The surface covered by this binder is a mostly helical patch on a murein transglycosylase from Alphaproteobacteria. Aromatic and aliphatic side chains make up much of it, with charged groups scattered among them. The binder is a nanobody of 112 residues, numbered sequentially along its chain, as is the target. Nothing here rests on measurement: every structure and every effect on binding is a prediction.

Target sequence: MMWAISKLLWPAMLLAALLPQPASAKSRSAQDERVIAACIHHASLGRPWLEKTLWGLRDQEGGWIGAEVENTNGSHDLGPMQVNSWWITRLAAQVGKPAAQVRHWLKFDACFNAEAARWVFLSALRATGDYWKAVGVYHSPTAWRQRRYTASVVDHLRSRFGANIFVSPQKIDVQE

Starting nanobody: EVQLVESGGGLVQAGGSLRLSCVASGIISLFDPMAWYRQPPGNERDWVATIQFRDTDYADSVKGRFTVSRDNAKNTLYLQMNSLEPEDTATYYCWDKDNNIWGQGTLVTVSS

In the starting model, the nanobody's CDR1 loop covers one side of the patch. Its Ile27 lies against target His42 and Leu45, and its Ser29 hydrogen-bonds to Glu115 and Arg118. Leu30 meets target His42, Cys111 and Glu115, while Phe31 nestles among Leu91, Val95, Phe112, Glu115, Ala116 and Trp119. From CDR2, Gln52 touches target Val95, Phe53 rests on Trp105, Asp109 and Phe112, and Arg54 and Asp55 form salt bridges with Asp109 and Lys97, respectively.

All changes are in the nanobody. Each mutant is built from the best design so far, the incumbent, and its changes are kept only if it displaces that design.

The first mutant combines I27S and R54I, which are predicted to render the binder less potent at binding the target. Serine offers little of the nonpolar surface that Ile27 lays against target His42 and Leu45, and isoleucine cannot pair with Asp109 as Arg54 does. Either loss could matter, but the mutant has no reliable pose in which to tell them apart.

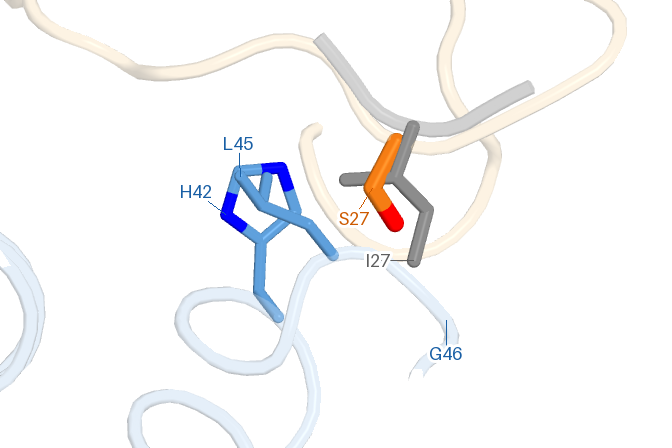
I27S is shown beside target His42 and Leu45, with the old side chain gray, the new one orange and the target's residues blue. Only one of the repeated predictions is pictured each time, with dashes for its possible hydrogen bonds; the text goes by what most predictions agree on, which may be fewer bonds.

After I27T and S29K, the binder is predicted to bind more loosely. Threonine keeps isoleucine's branching but brings a hydroxyl toward target Leu45. Lysine replaces a short hydrogen-bonding group with a long cation, which might suit Glu115 but could repel Arg118. These are inferences from the old contacts, since the new placement is uncertain.

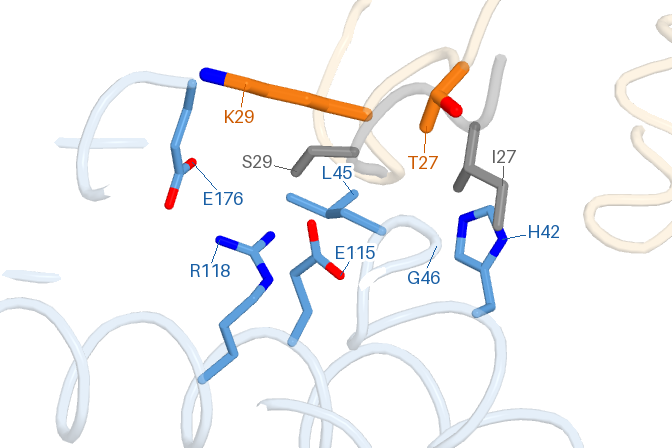
S29K and I27T are shown with target His42, Leu45, Glu115 and Arg118.

With P33K and D55S in place, the binder appears in the model to outbind the incumbent, and this mutant takes over. Position 33 in CDR1 makes no lasting contact as either proline or lysine. Asp55 had leaned on target Lys97 and Trp105, whereas Ser55 only grazes them and Val95, giving up the salt bridge. Meanwhile the binder's Phe31 gains contact with Gln94. The loops may settle better, although the contacts do not clearly explain the gain.

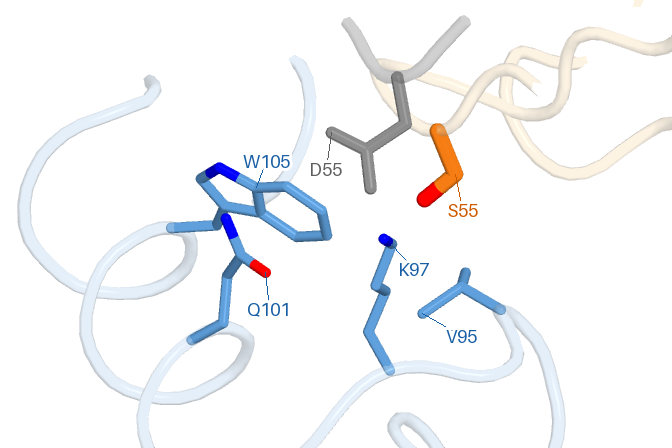
D55S is shown among target Val95, Lys97 and Trp105.

All told, the mutant with L30Y and F53I is predicted to bind the target much more weakly. Leu30 sits against target His42, Cys111 and Glu115, with a backbone hydrogen bond to the last, and Phe53 covers Trp105, Asp109 and Phe112. One side chain grows and the other shrinks, both next to the same stretch of target. No trustworthy pose emerges, so we cannot blame either alone.

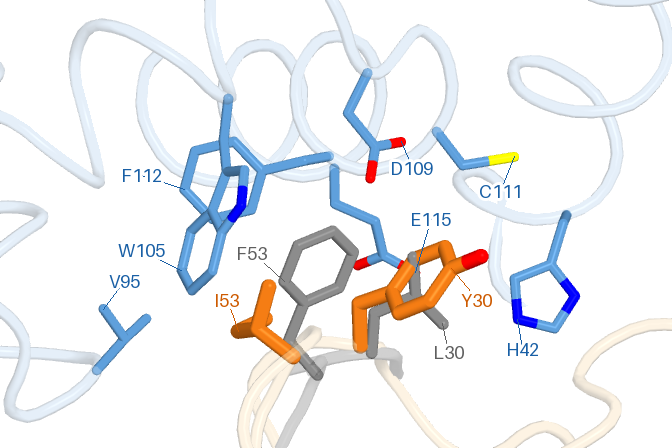
L30Y and F53I are shown with target His42, Trp105, Asp109, Phe112 and Glu115.

S29D and L30V render the binder far less potent in the prediction, and leave its position unresolved. Aspartate puts a negative charge where Ser29 hydrogen-bonds to the target's acidic Glu115, so repulsion is plausible despite the nearby Arg118. Valine is shorter than leucine and may fall short of Cys111.

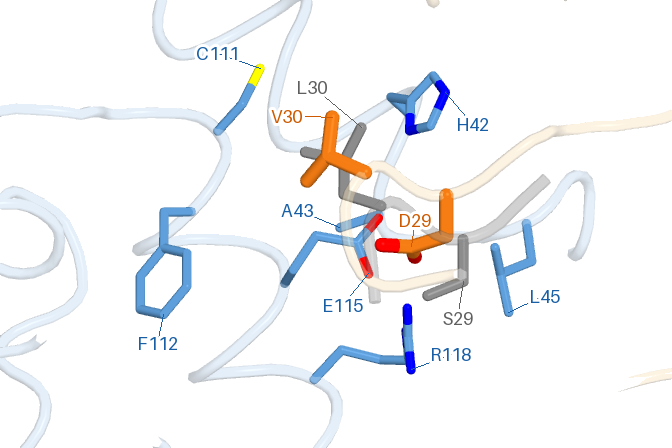
S29D and L30V, laid onto the earlier design's pose, are shown with target His42, Cys111, Glu115 and Arg118.

After S55D and N99R, the binder is expected to bind more loosely. Asp55 recovers its salt bridge with target Lys97, while position 99 in CDR3 has no consistent contact as asparagine or arginine. Notice that adding a salt bridge need not improve a design: an exposed charge pair may barely repay the cost of shedding water. An indirect effect of Arg99 is also possible.

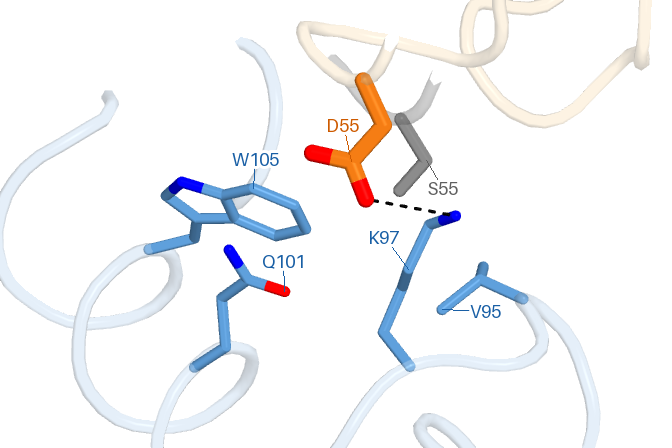
S55D is shown beside target Val95, Lys97 and Trp105.

With I27L and Q52Y in place, the binder is predicted to fall far behind the incumbent. Leucine keeps the nonpolar character of position 27 but presents a different shape to target His42 and Leu45. Gln52 at this stage touches Val95 and hydrogen-bonds to the backbone of Gln94, a close approach that a tyrosine ring may be unable to copy. The model offers no dependable pose to check this.

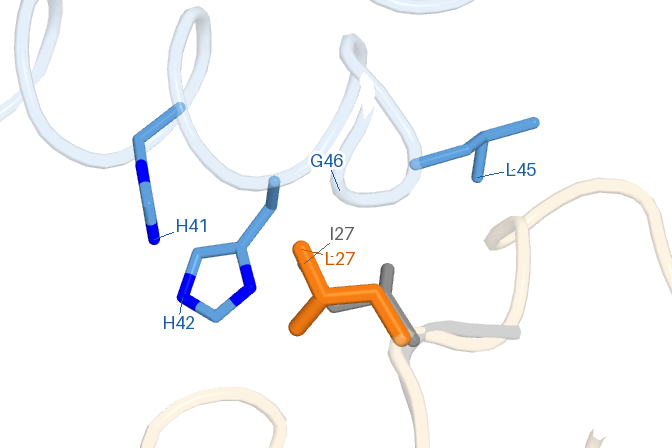
I27L is shown near target His41, His42 and Leu45.

All told, the mutant carrying L30N, Q52Y and F53N is expected to bind far more weakly, and its docking is uncertain. Small polar amides replace the leucine at target Cys111 and the phenylalanine at Trp105 and Phe112, probably leaving nonpolar surface poorly covered. Tyrosine again removes the glutamine that bonds to the target's backbone.

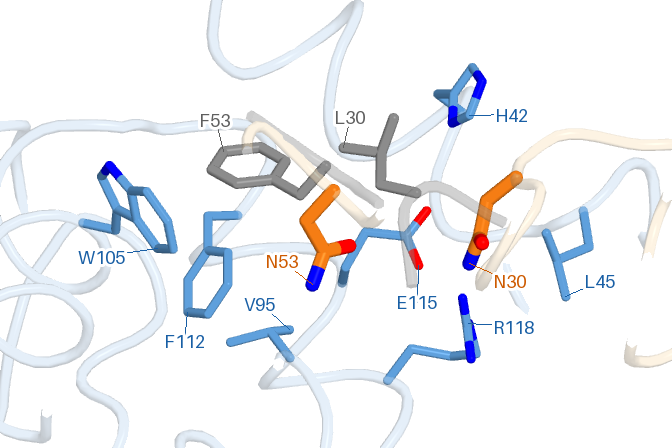
L30N and F53N, overlaid on the earlier design's pose, are shown with target His42, Trp105, Phe112 and Glu115.

L30H and Q52N are predicted to render the binder much less potent. Histidine brings a polar ring to leucine's place between target His42 and Cys111. Asparagine keeps the amide of Gln52 but is one carbon shorter, and may not reach the backbone of Gln94. With no settled pose, both explanations remain tentative.

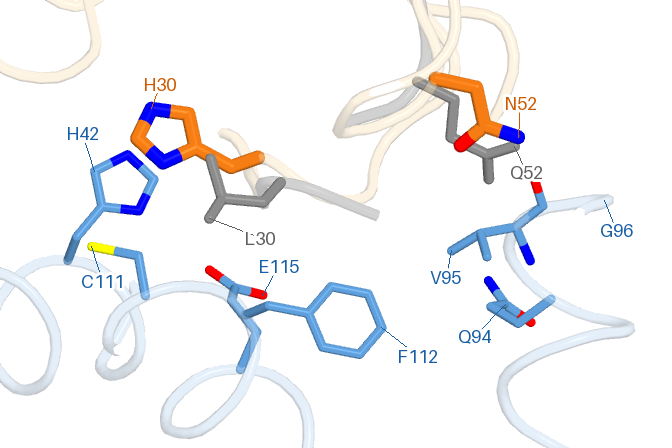
L30H and Q52N, placed on the earlier design's pose, are shown with target His42, Gln94, Val95 and Cys111.

After I28L, L30V and F53E, the binder is predicted to bind far more loosely, and the model cannot place it with confidence. Ile28 only brushes target His42 and Leu45, while valine again shortens position 30. Glutamate at 53 is the most obvious chemical mismatch, since it would put a negative charge on Trp105 and Phe112, next to the acidic Asp109.

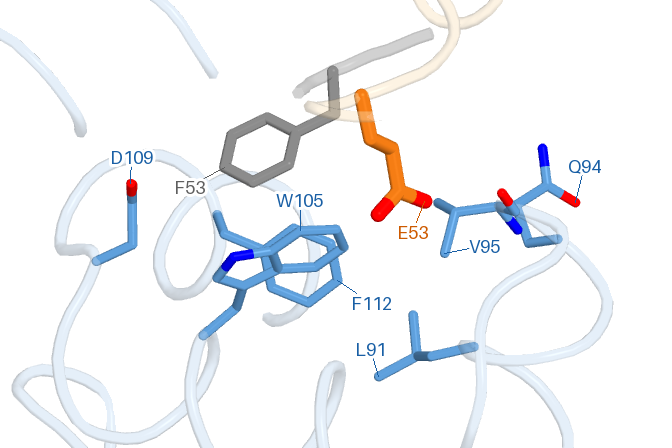
F53E, laid onto the earlier design's pose, is shown with target Val95, Trp105, Asp109 and Phe112.

With D32N, M34I and F53I in place, the binder appears in the prediction to outbind the incumbent, and replaces it. CDR1 positions 32 and 34 make no regular target contact before or after, so any effect of theirs is probably indirect. Ile53 keeps the contacts of Phe53 with target Trp105 and Phe112 but trades Asp109 for Val95, a more uniformly nonpolar setting. The binder's Gln52 gains a hydrogen bond to the Val95 backbone, while Phe31 loses touch with Gln94. Recall that F53I fared badly alongside L30Y: its companions evidently matter.

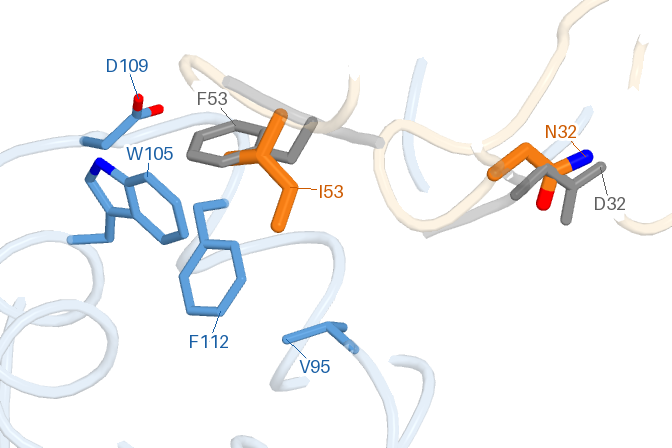
F53I and D32N are shown with target Val95, Trp105, Asp109 and Phe112.

All told, the mutant with I27D and F31V is predicted to bind much more weakly, with no well-defined pose. Aspartate puts a charge where isoleucine lay against target Leu45. Valine removes the ring that spans Leu91, Val95, Phe112, Glu115 and Trp119, and probably leaves much of that hollow empty.

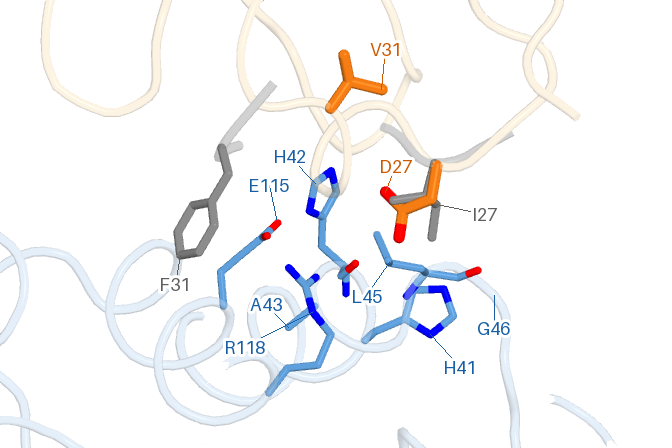
F31V and I27D, overlaid on the earlier design's pose, are shown with target His42, Leu45, Glu115 and Arg118.

I34M, I53F and S55D, all returns to starting residues, render the binder far less potent in the model. Position 34 still has no stable contact. Phe53 shifts from target Val95 back to Asp109, and Asp55 swaps the hydrogen bond that Ser55 now makes with Lys97 for a salt bridge. Elsewhere, the backbone of Ile28 loses its hydrogen bond to His42, Gln52 loses its bond to the Val95 backbone, and Arg54 leaves Trp105. These scattered losses suggest that both loops sit less well.

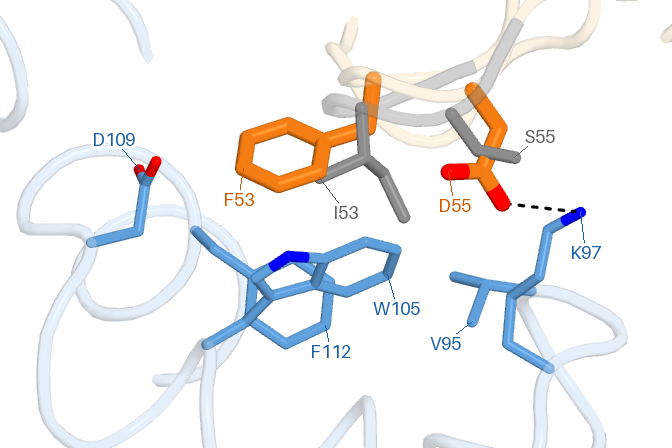
I53F and S55D are shown with target Val95, Lys97, Trp105, Asp109 and Phe112.

After L30S and S55G, the binder is expected to bind much more loosely. Serine is probably too small to cover target His42 and Cys111 as leucine does. Glycine removes the hydroxyl available to Lys97 and may make CDR2 more flexible. The resulting pose is too doubtful to read.

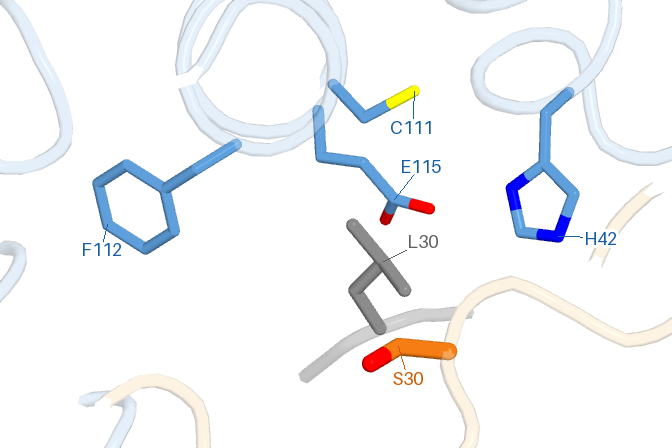
L30S, placed on the earlier design's pose, is shown with target His42, Cys111, Phe112 and Glu115.

With L30Y and R54Q in place, the binder is predicted to outbind the incumbent, and both changes are kept. Tyr30 gives up target His42 but retains Cys111 and Glu115, including the backbone hydrogen bond. It also reaches Phe112 and Asp109, hydrogen-bonding to the latter. Gln54 stays against Trp105 and replaces arginine's salt bridge to Asp109 with a hydrogen bond, so this aspartate now has two neutral partners. Tyr30 and Ile53 fared badly together earlier, when positions 32, 34 and 54 were different; perhaps arginine competed with tyrosine for room at Asp109.

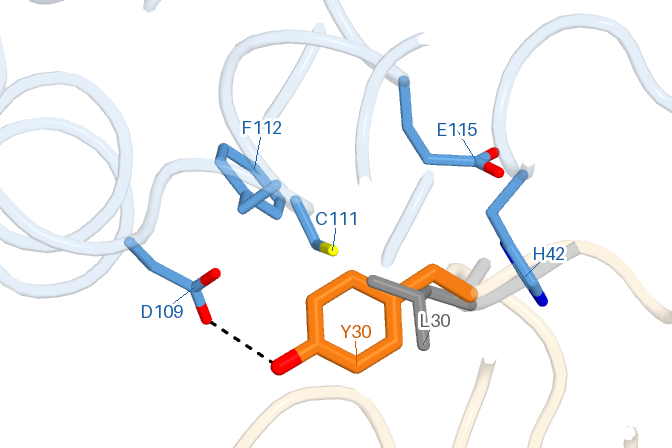
L30Y is shown with target His42, Asp109, Cys111, Phe112 and Glu115.

All told, the mutant with Y30L and K33S is expected to bind far more weakly. Leucine lacks the hydroxyl that Tyr30 offers target Asp109, and serine shortens a lysine that now skims Val95. The lost tyrosine looks the likelier cause, but no clear pose is available to support that.

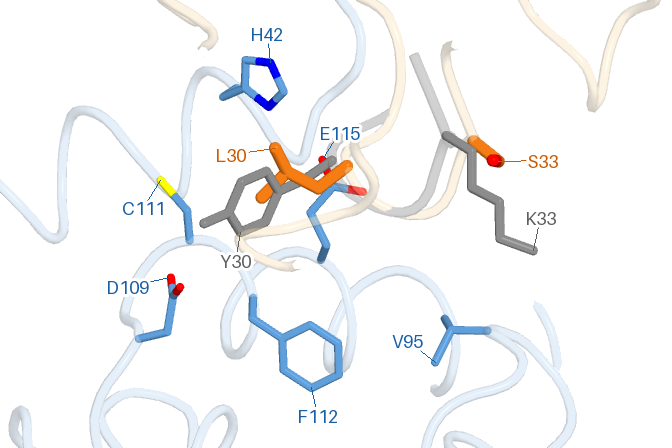
Y30L and K33S are shown with target Val95, Asp109, Cys111 and Phe112.

Y30L, Q52R and Q54R are predicted to render the binder much less potent. Leu30 returns to target His42 and abandons Asp109 and Phe112. Arg52 touches Val95 but bonds to the backbone of Gln94 instead of Val95. Arg54 regains the Asp109 salt bridge, yet both it and Ser55 lose contact with Trp105. The charge pair apparently does not make up for what is lost.

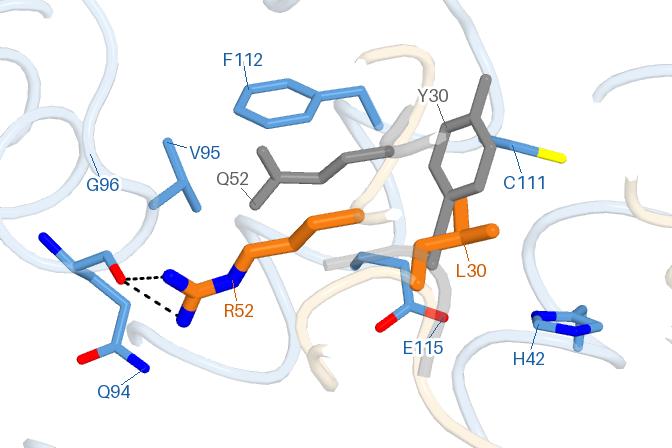
Y30L and Q52R are shown with target His42, Gln94, Val95, Phe112 and Glu115.

After Y30L and I53F, the binder is predicted to bind far more loosely. Leu30 again trades target Asp109 and Phe112 for His42, and Phe53 trades Val95 for Asp109. Gln52 loses its bond to the Val95 backbone, while Gln54 and Ser55 both come away from Trp105. As in the earlier return to Phe53, the bulkier ring may be holding the rest of CDR2 off the surface.

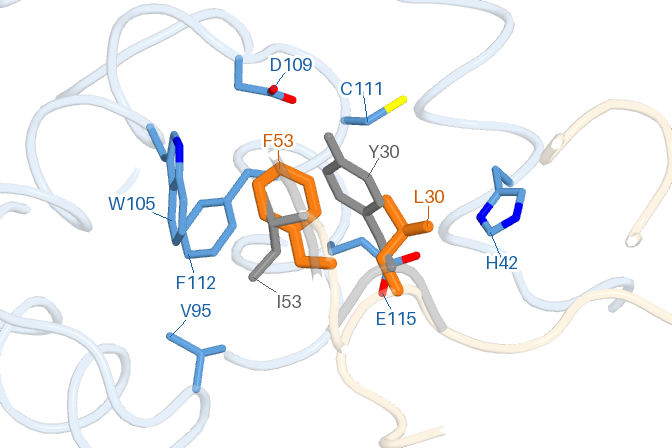
Y30L and I53F are shown with target Val95, Trp105, Asp109, Phe112 and Glu115.

The best design overall therefore carries L30Y, D32N, P33K, M34I, F53I, R54Q and D55S. It is predicted to bind far better than the starting nanobody, and its interface is modelled with confidence.

Final nanobody: EVQLVESGGGLVQAGGSLRLSCVASGIISYFNKIAWYRQPPGNERDWVATIQIQSTDYADSVKGRFTVSRDNAKNTLYLQMNSLEPEDTATYYCWDKDNNIWGQGTLVTVSS

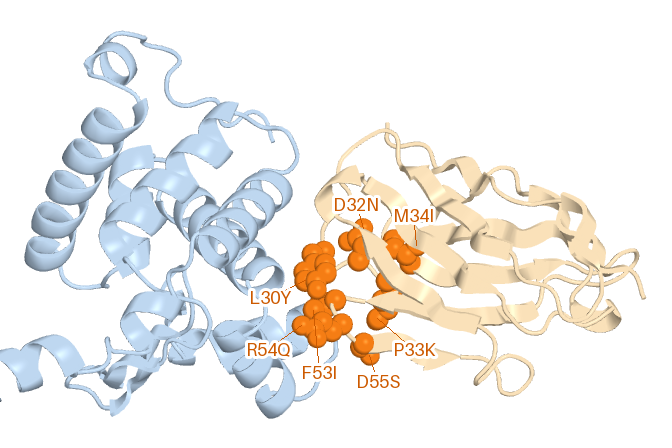
The whole final complex is shown with the target pale blue, the binder pale orange and the side chains that differ from the start as orange spheres.

What does this target want from a binder? Every mutant carries several changes, so preferences at single positions are inferences. In CDR1, the predictions favor isoleucine at 27 against target His42 and Leu45, a small hydrogen-bonding serine at 29 beside Glu115, and a phenylalanine ring at 31 among Leu91, Val95, Phe112 and Trp119. At 30 they favor tyrosine, whose ring covers Cys111 and Phe112 while its hydroxyl meets Asp109, at least when Ile53 and Gln54 accompany it. The backbone of Ile28 and the framework's Asn72 add contacts with target His42.

In CDR2, the predictions favor glutamine at 52 to reach the Val95 backbone, and a compact nonpolar isoleucine at 53 on Val95, Trp105 and Phe112. Neutral polar residues follow, with Gln54 bonding to target Asp109, Ser55 bonding to Lys97, and both lying against Trp105. Asn32, Lys33 and Ile34 belong to the favored combination, though their roles are unclear.

The predictions disfavor mutants that put polar or charged groups at 27 or 53, charges at 29, or small side chains at 30 or 31. They also give no reason to pursue salt bridges at 54 and 55 for their own sake. What they favor on this surface is well-fitted nonpolar contact, edged with neutral hydrogen bonds.